The binder covers a patch of its target where a helix displays nonpolar side chains among charged ones. The target is a DNA-binding protein from Sulfolobaceae, or possibly one domain of it, and the binder is a 76-residue minibinder that meets it through helices 1 and 3.

Target sequence: MWREIPLHYIILEILKKRNAPITDEDLYNEVKKSVNYEISFSDFLKALMKLEIRGFITVTLIRENVRMINYIGEKE

Starting binder: SYISFLLNRMISLTERLVALLSGDESPSFQRFLTEADIFISEMKALAEEPESEEARAKARRIRRRFNRAAEDALDD

Co-folded model of the target and the binder:
Amino acid sequence: MWREIPLHYIILEILKKRNAPITDEDLYNEVKKSVNYEISFSDFLKALMKLEIRGFITVTLIRENVRMINYIGEKE
Amino acid sequence: SYISFLLNRMISLTERLVALLSGDESPSFQRFLTEADIFISEMKALAEEPESEEARAKARRIRRRFNRAAEDALDD
Repeated sequence: MWREIPLHYIILEILKKRNAPITDEDLYNEVKKSVNYEISFSDFLKALMKLEIRGFITVTLIRENVRMINYIGEKE
Repeated sequence: SYISFLLNRMISLTERLVALLSGDESPSFQRFLTEADIFISEMKALAEEPESEEARAKARRIRRRFNRAAEDALDD
């Protein structure tokens, strides 16, 4: 039986390889490309909040509805 | 200050988490609604004191409890 990888792990993998800040919209688009199923923006935001709470990312509001995501967890 | 920084982050996370989980009736989300108010009030009181190492340690413990409640709500 195949188990799905939790969404926040997928997000972490993308952020580790990128090694640069990215907006929430661009990150969401990259995550959708990485999977073969539908991901709501709501589910994506939940996964981001889990990463923020655990200290893997910082989330900065740069405009009213635009967030900049920066990976700070497993640096090196 | 460090404590004021934590307070602002807790308020921001609360607002975002409540908006994201609007309408959720799970016990963990309902518990978060109650506990977040308490933890934010406690952090506000600490922010009004001279910032000592003891106050910073208390602030870290409050933040840890807040984060646990938030994670529980997100995991439902």

At the start, binder leucines lie against the target's M49 and I53, while salt bridges reach its K50, E52 and R54. All structures and binding effects described here are computed, not measured. Each trial makes a substitution in the baseline, meaning the best design so far, and is compared with it.

Trial 1. The binder's D75, on helix 3, forms a salt bridge with target K50. Gain, loss or no change from D75→W?

Result: A predicted loss. Tryptophan rests against target K50 but cannot pair with its charge, which suggests that the salt bridge is worth more here than a large nonpolar surface. D75 stays.

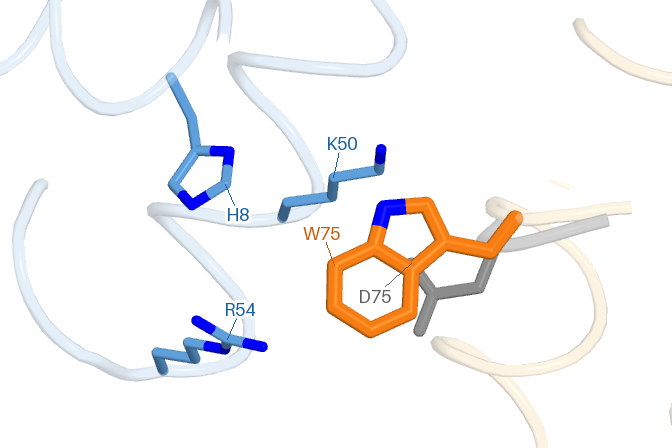
D75→W with target H8, K50 and R54; the old side chain is gray, the new one orange and the target's residues blue. Only one of the repeated predictions is pictured each time, with dashes for its possible hydrogen bonds; a bond that most other predictions lack is treated as absent in the text.

Trial 2. Earlier in helix 3, the binder's N67 lies against target I53. What is N67→V likely to do to binding?

Result: Likely diminish it. Valine only grazes target I53, although binder L13 gains contact with target E52. A nonpolar residue might seem the natural partner for isoleucine, but valine probably lacks the reach. N67 is retained.

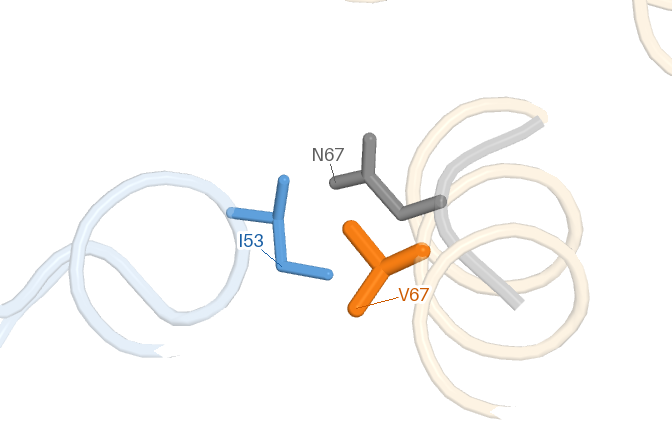
N67→V beside target I53.

Trial 3. The binder's L74, on helix 3, nestles among target K46, M49 and K50. Does L74→Y strengthen binding to the target?

Result: No, predicted binding gets much weaker, and L74 stays. The variant cannot be placed reliably on the target, so its contacts are unknown. Leucine plausibly fits a space between methionine and the lysines' hydrocarbon stems that is too tight for a rigid ring.

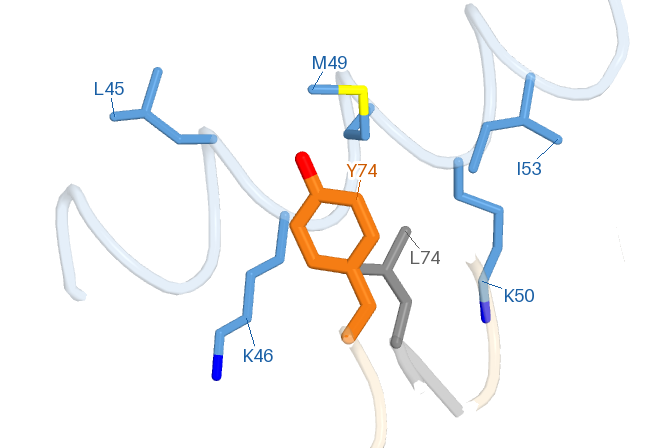
L74→Y with target L45, K46, M49, K50 and I53.

Trial 4. On helix 1, the binder's L17 touches target M49. Would ordering L17→W give a better binder than the baseline?

Result: No, a far worse binder is predicted. No dependable model of the complex emerges. One possibility is that the bulky indole keeps helix 1 from settling against the target. The baseline keeps L17.

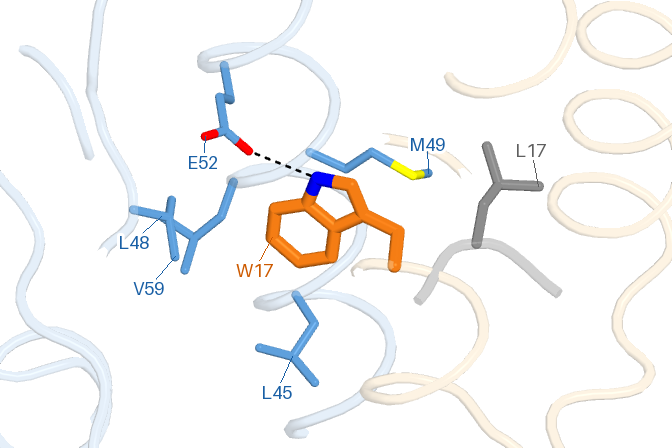
L17→W with target L45, L48, M49, E52 and V59.

Trial 5. The binder's L13, a turn earlier on helix 1, rests on target I53. Is the binder improved by L13→V?

Result: It appears not; modelled binding worsens. Valine still meets target I53, but the salt bridge between binder R9 and target E52 disappears. Shortening the side chain may shift how this part of the helix sits. The substitution is dropped.

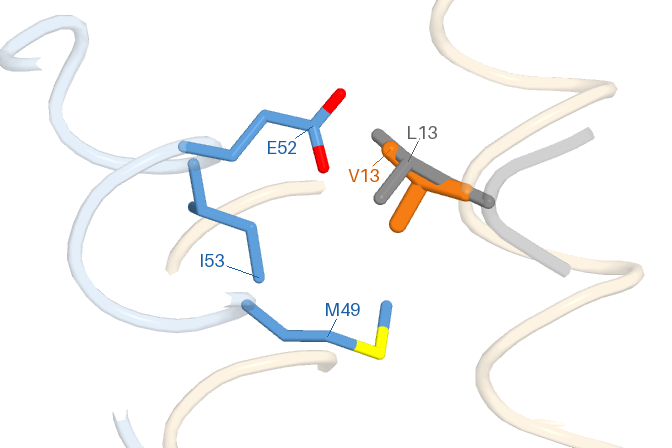
L13→V near target M49, E52 and I53.

Trial 6. The binder's L17 still sits against target M49. Gain, loss or no change from L17→F?

Result: A computed loss, so leucine stays. Phenylalanine maintains the contact with target M49, and binder R16 now reaches target V59, so the contacts alone do not explain the decline. With the larger tryptophan faring worse still, the position seems to have limited room.

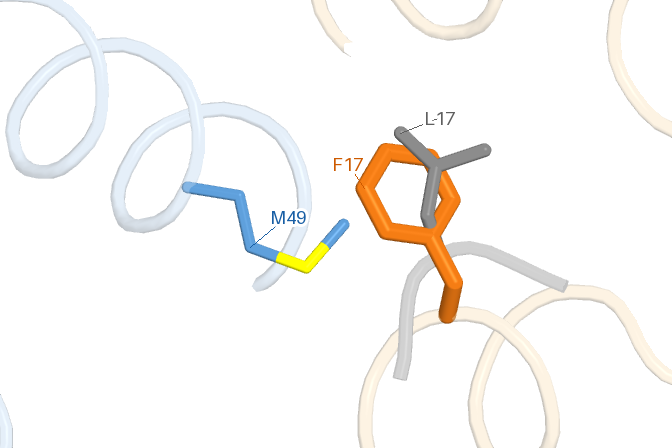
L17→F beside target M49.

Trial 7. The binder's A70, on helix 3, just brushes target I53. What is A70→D likely to do to binding?

Result: Likely diminish it greatly. The bound arrangement becomes too uncertain to show new contacts. A charged group is costly to shield from water, and aspartate would probably be pressed toward the nonpolar target I53 without a partner. A70 remains.

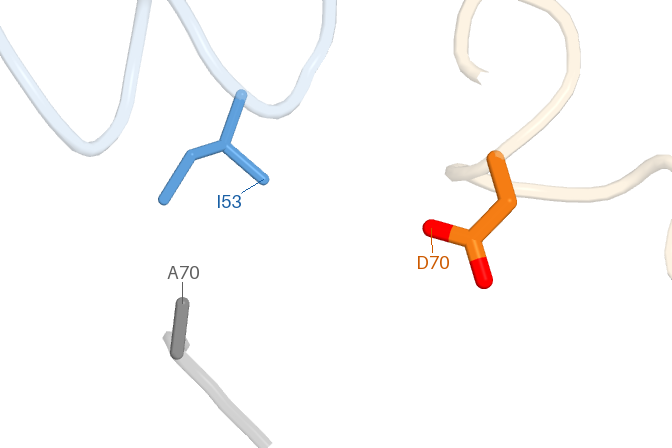
A70→D near target I53, with the variant laid onto the earlier design's pose.

Trial 8. On helix 1, the binder's R16 makes a salt bridge with target E52. Does R16→N strengthen binding to the target?

Result: Yes, it strengthens predicted binding, and N16 joins the baseline. Asparagine gives up the salt bridge, lies against target M49, and hydrogen-bonds to the backbone of target V59 and to target R67, both in strands. Binder S12 also bonds to that V59 backbone, binder R9 meets target T58, and binder L13 meets target E52, while binder L17 loses contact with target M49. The shorter polar side chain seems to let helix 1 draw close to the target's strands.

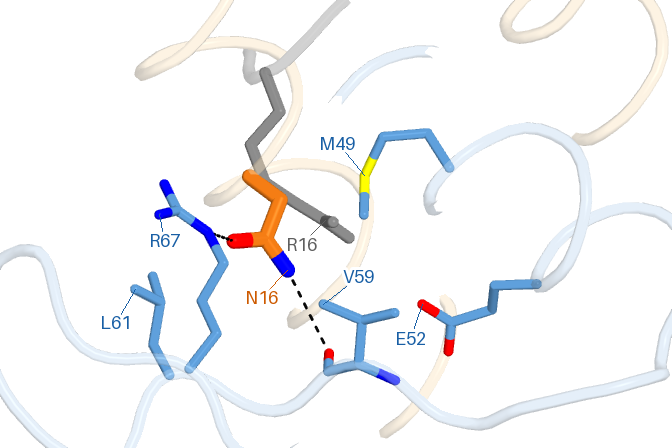
R16→N with target M49, E52, V59, L61 and R67.

Trial 9. The binder's N16 now touches target M49 and bonds to target V59 and R67. Would ordering N16→Y give a better binder than this baseline?

Result: No, a much worse one is expected. Tyrosine presses against those same residues without asparagine's hydrogen bonds, and binder L13 trades target E52 for M49. The ring probably covers polar groups that it cannot satisfy. N16 stays.

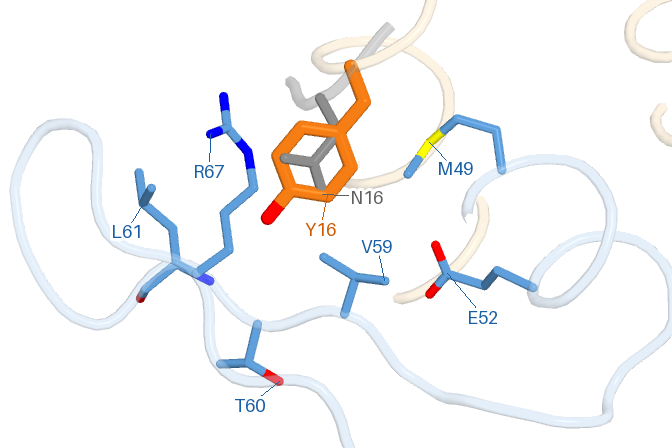
N16→Y with target M49, E52, V59, T60, L61 and R67.

Trial 10. Leucine is close in size to the binder's N16, which links target M49, V59 and R67. Is the binder improved by N16→L?

Result: It appears not; predicted binding worsens, and N16 is kept. Leucine contacts target M49, V59 and L61, and binder L17 regains M49. However, the hydrogen bonds from position 16 vanish, as does the one from binder S12 to target V59. Since size changes little, polarity seems to matter in its own right.

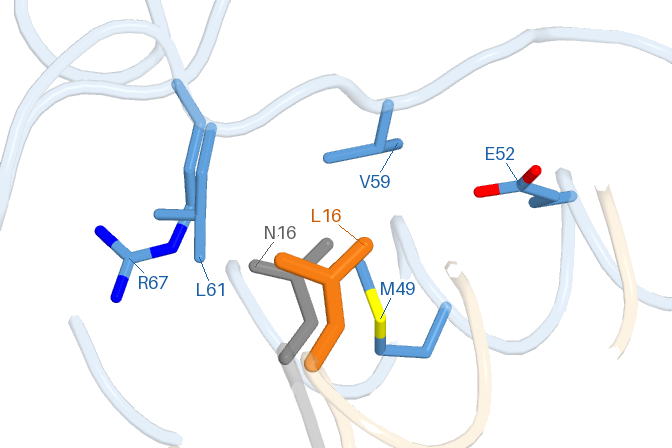
N16→L among target M49, E52, V59, L61 and R67.

Trial 11. The baseline again offers binder N16, with its packing against target M49 and bonds to target V59 and R67. Gain, loss or no change from N16→F?

Result: A large predicted loss. Phenylalanine touches the same residues without hydrogen bonding. Binder L17 recovers target M49, but binder S12 and N67 lose their bonds to the backbone of target V59 and I53, respectively. As with tyrosine, bulk probably compounds the cost of the missing bonds. Asparagine remains.

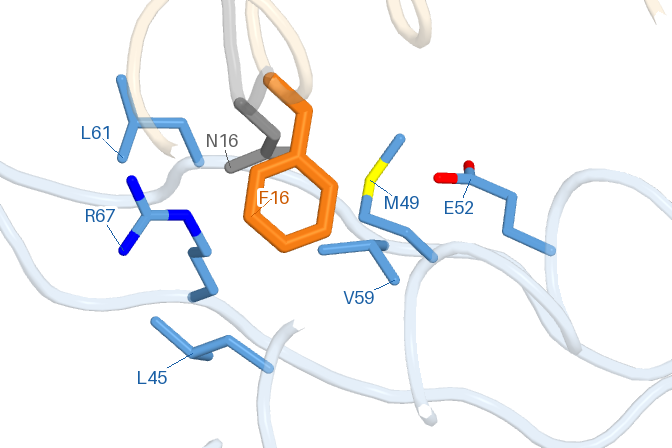
N16→F with target L45, M49, E52, V59, L61 and R67.

Trial 12. The binder's L13 currently contacts target E52 and I53. What is L13→I likely to do to binding?

Result: Likely enhance it, and I13 is carried forward. Isoleucine keeps the same partners, but its neighbors adjust. Binder S12 and N16 gain hydrogen bonds to target E52, and N16 packs against target V59 while releasing target R67. Valine shares isoleucine's branching near the backbone yet fared poorly in the earlier baseline, so the benefit may need both that shape and leucine's volume, or may depend on N16.

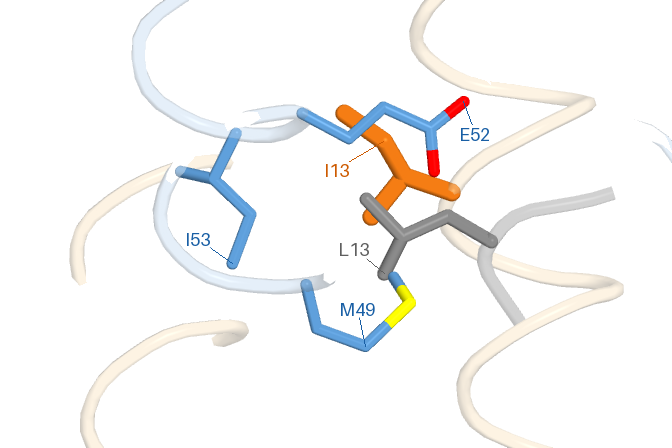
L13→I near target M49, E52 and I53.

Trial 13. In this baseline, the binder's A70 sits more fully against target I53. Does A70→G strengthen binding?

Result: No, computed binding stays about the same, and A70 is retained. Glycine hardly reaches target I53, but binder R63 gains a hydrogen bond to that residue's backbone, perhaps offsetting the lost packing. The position appears to tolerate a smaller residue much better than a larger, charged one.

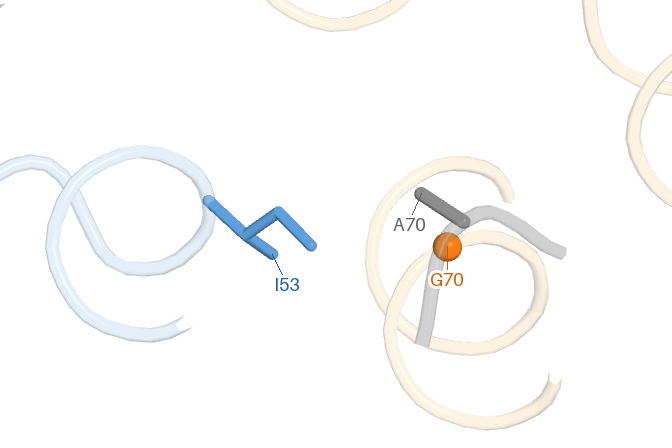
A70→G beside target I53.

Trial 14. The binder's T34, on helix 2, has no lasting contact with the target. Would ordering T34→R give a better binder?

Result: No, an equivalent binder is predicted. Arginine finds no consistent partner either, presumably because even its long side chain is too far from the interface. T34 stays.

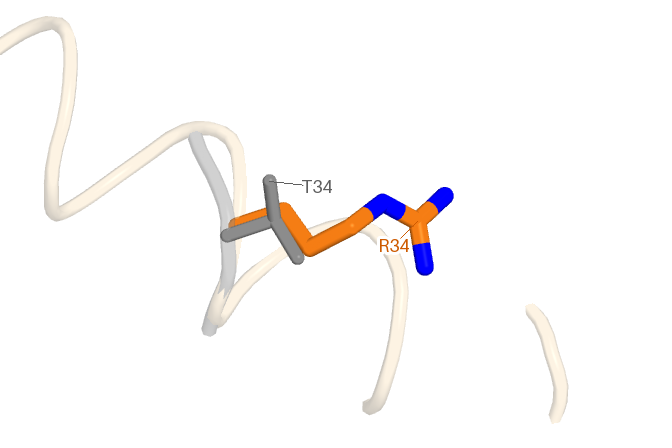
T34→R, with no target residue close enough to draw.

Trial 15. The binder's A19, on helix 1, lightly touches target L61 and R67. Is the binder improved by A19→Q?

Result: It appears not; modelled binding worsens. Glutamine lies against target L61 and hydrogen-bonds to target R67. Binder N16 also bonds to that arginine, and binder I13 gains target M49. In exchange, binder S12 and N16 lose their bonds to target E52, and N16 loses its packing against target V59. The new contacts seem to displace a more valuable arrangement, so A19 is kept.

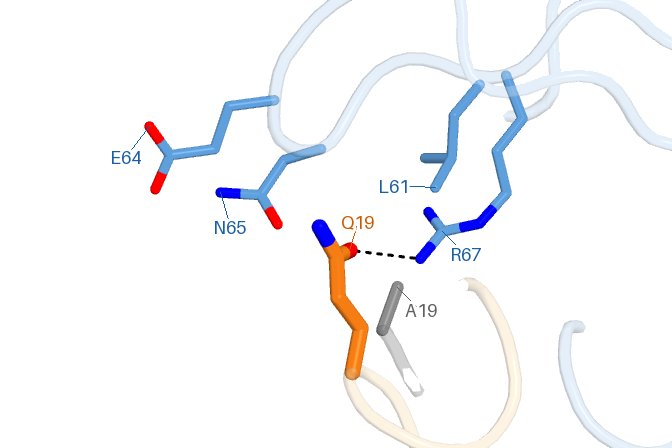
A19→Q with target L61, E64, N65 and R67.

Trial 16. On helix 2, the binder's F39 does not consistently touch the target. Gain, loss or no change from F39→Q?

Result: Essentially no change in predicted binding. Glutamine also stays clear of the target, which probably explains why such different chemistry matters so little. The baseline keeps F39.

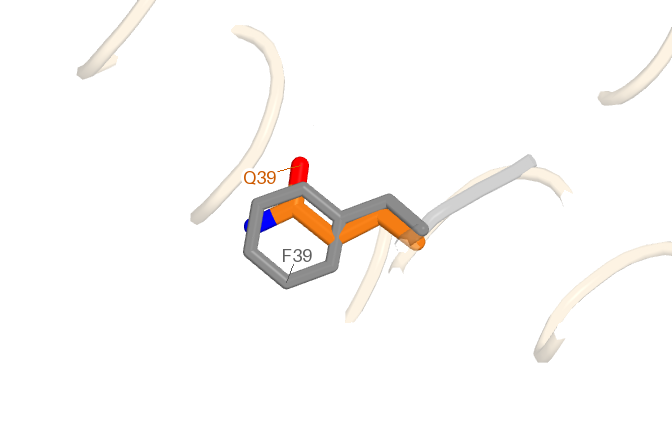
F39→Q, with no target residue near enough to show.

The best design overall carries R16→N and L13→I. Its predicted binding is far better than that of the starting binder, and its interface is modelled with confidence.

Final binder: SYISFLLNRMISITENLVALLSGDESPSFQRFLTEADIFISEMKALAEEPESEEARAKARRIRRRFNRAAEDALDD

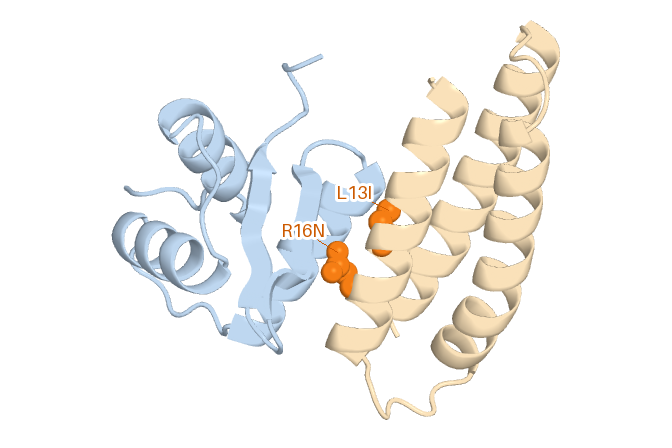
The whole final complex, with the target pale blue, the binder pale orange and the side chains that differ from the start as orange spheres.

Against this target, the predictions favor compact nonpolar side chains along the target's helix. Binder I13 covers target E52 and I53, binder L17 meets target M49, and binder L74 fits among target K46, M49 and K50. Binder L20, which is not varied here, extends the patch to target L45 and K46. Aromatic rings at binder positions 17 and 74 are disfavored, as is valine at 13.

Beside that patch, the predictions favor a short polar residue at binder position 16. Asparagine there joins binder S12 in hydrogen bonding to target E52 and the backbone of target V59. Arginine, leucine and especially aromatic residues serve less well, and glutamine at binder position 19 appears to disturb the network.

On helix 3, the models prefer binder N67 to valine against target I53, a small uncharged residue at position 70, and binder D75 paired with target K50. Binder E71, also unvaried, bridges to target R54. The helix 2 positions tried make little difference. Overall, predicted binding benefits from a close fit and satisfied polar groups, and suffers when added bulk comes at their expense.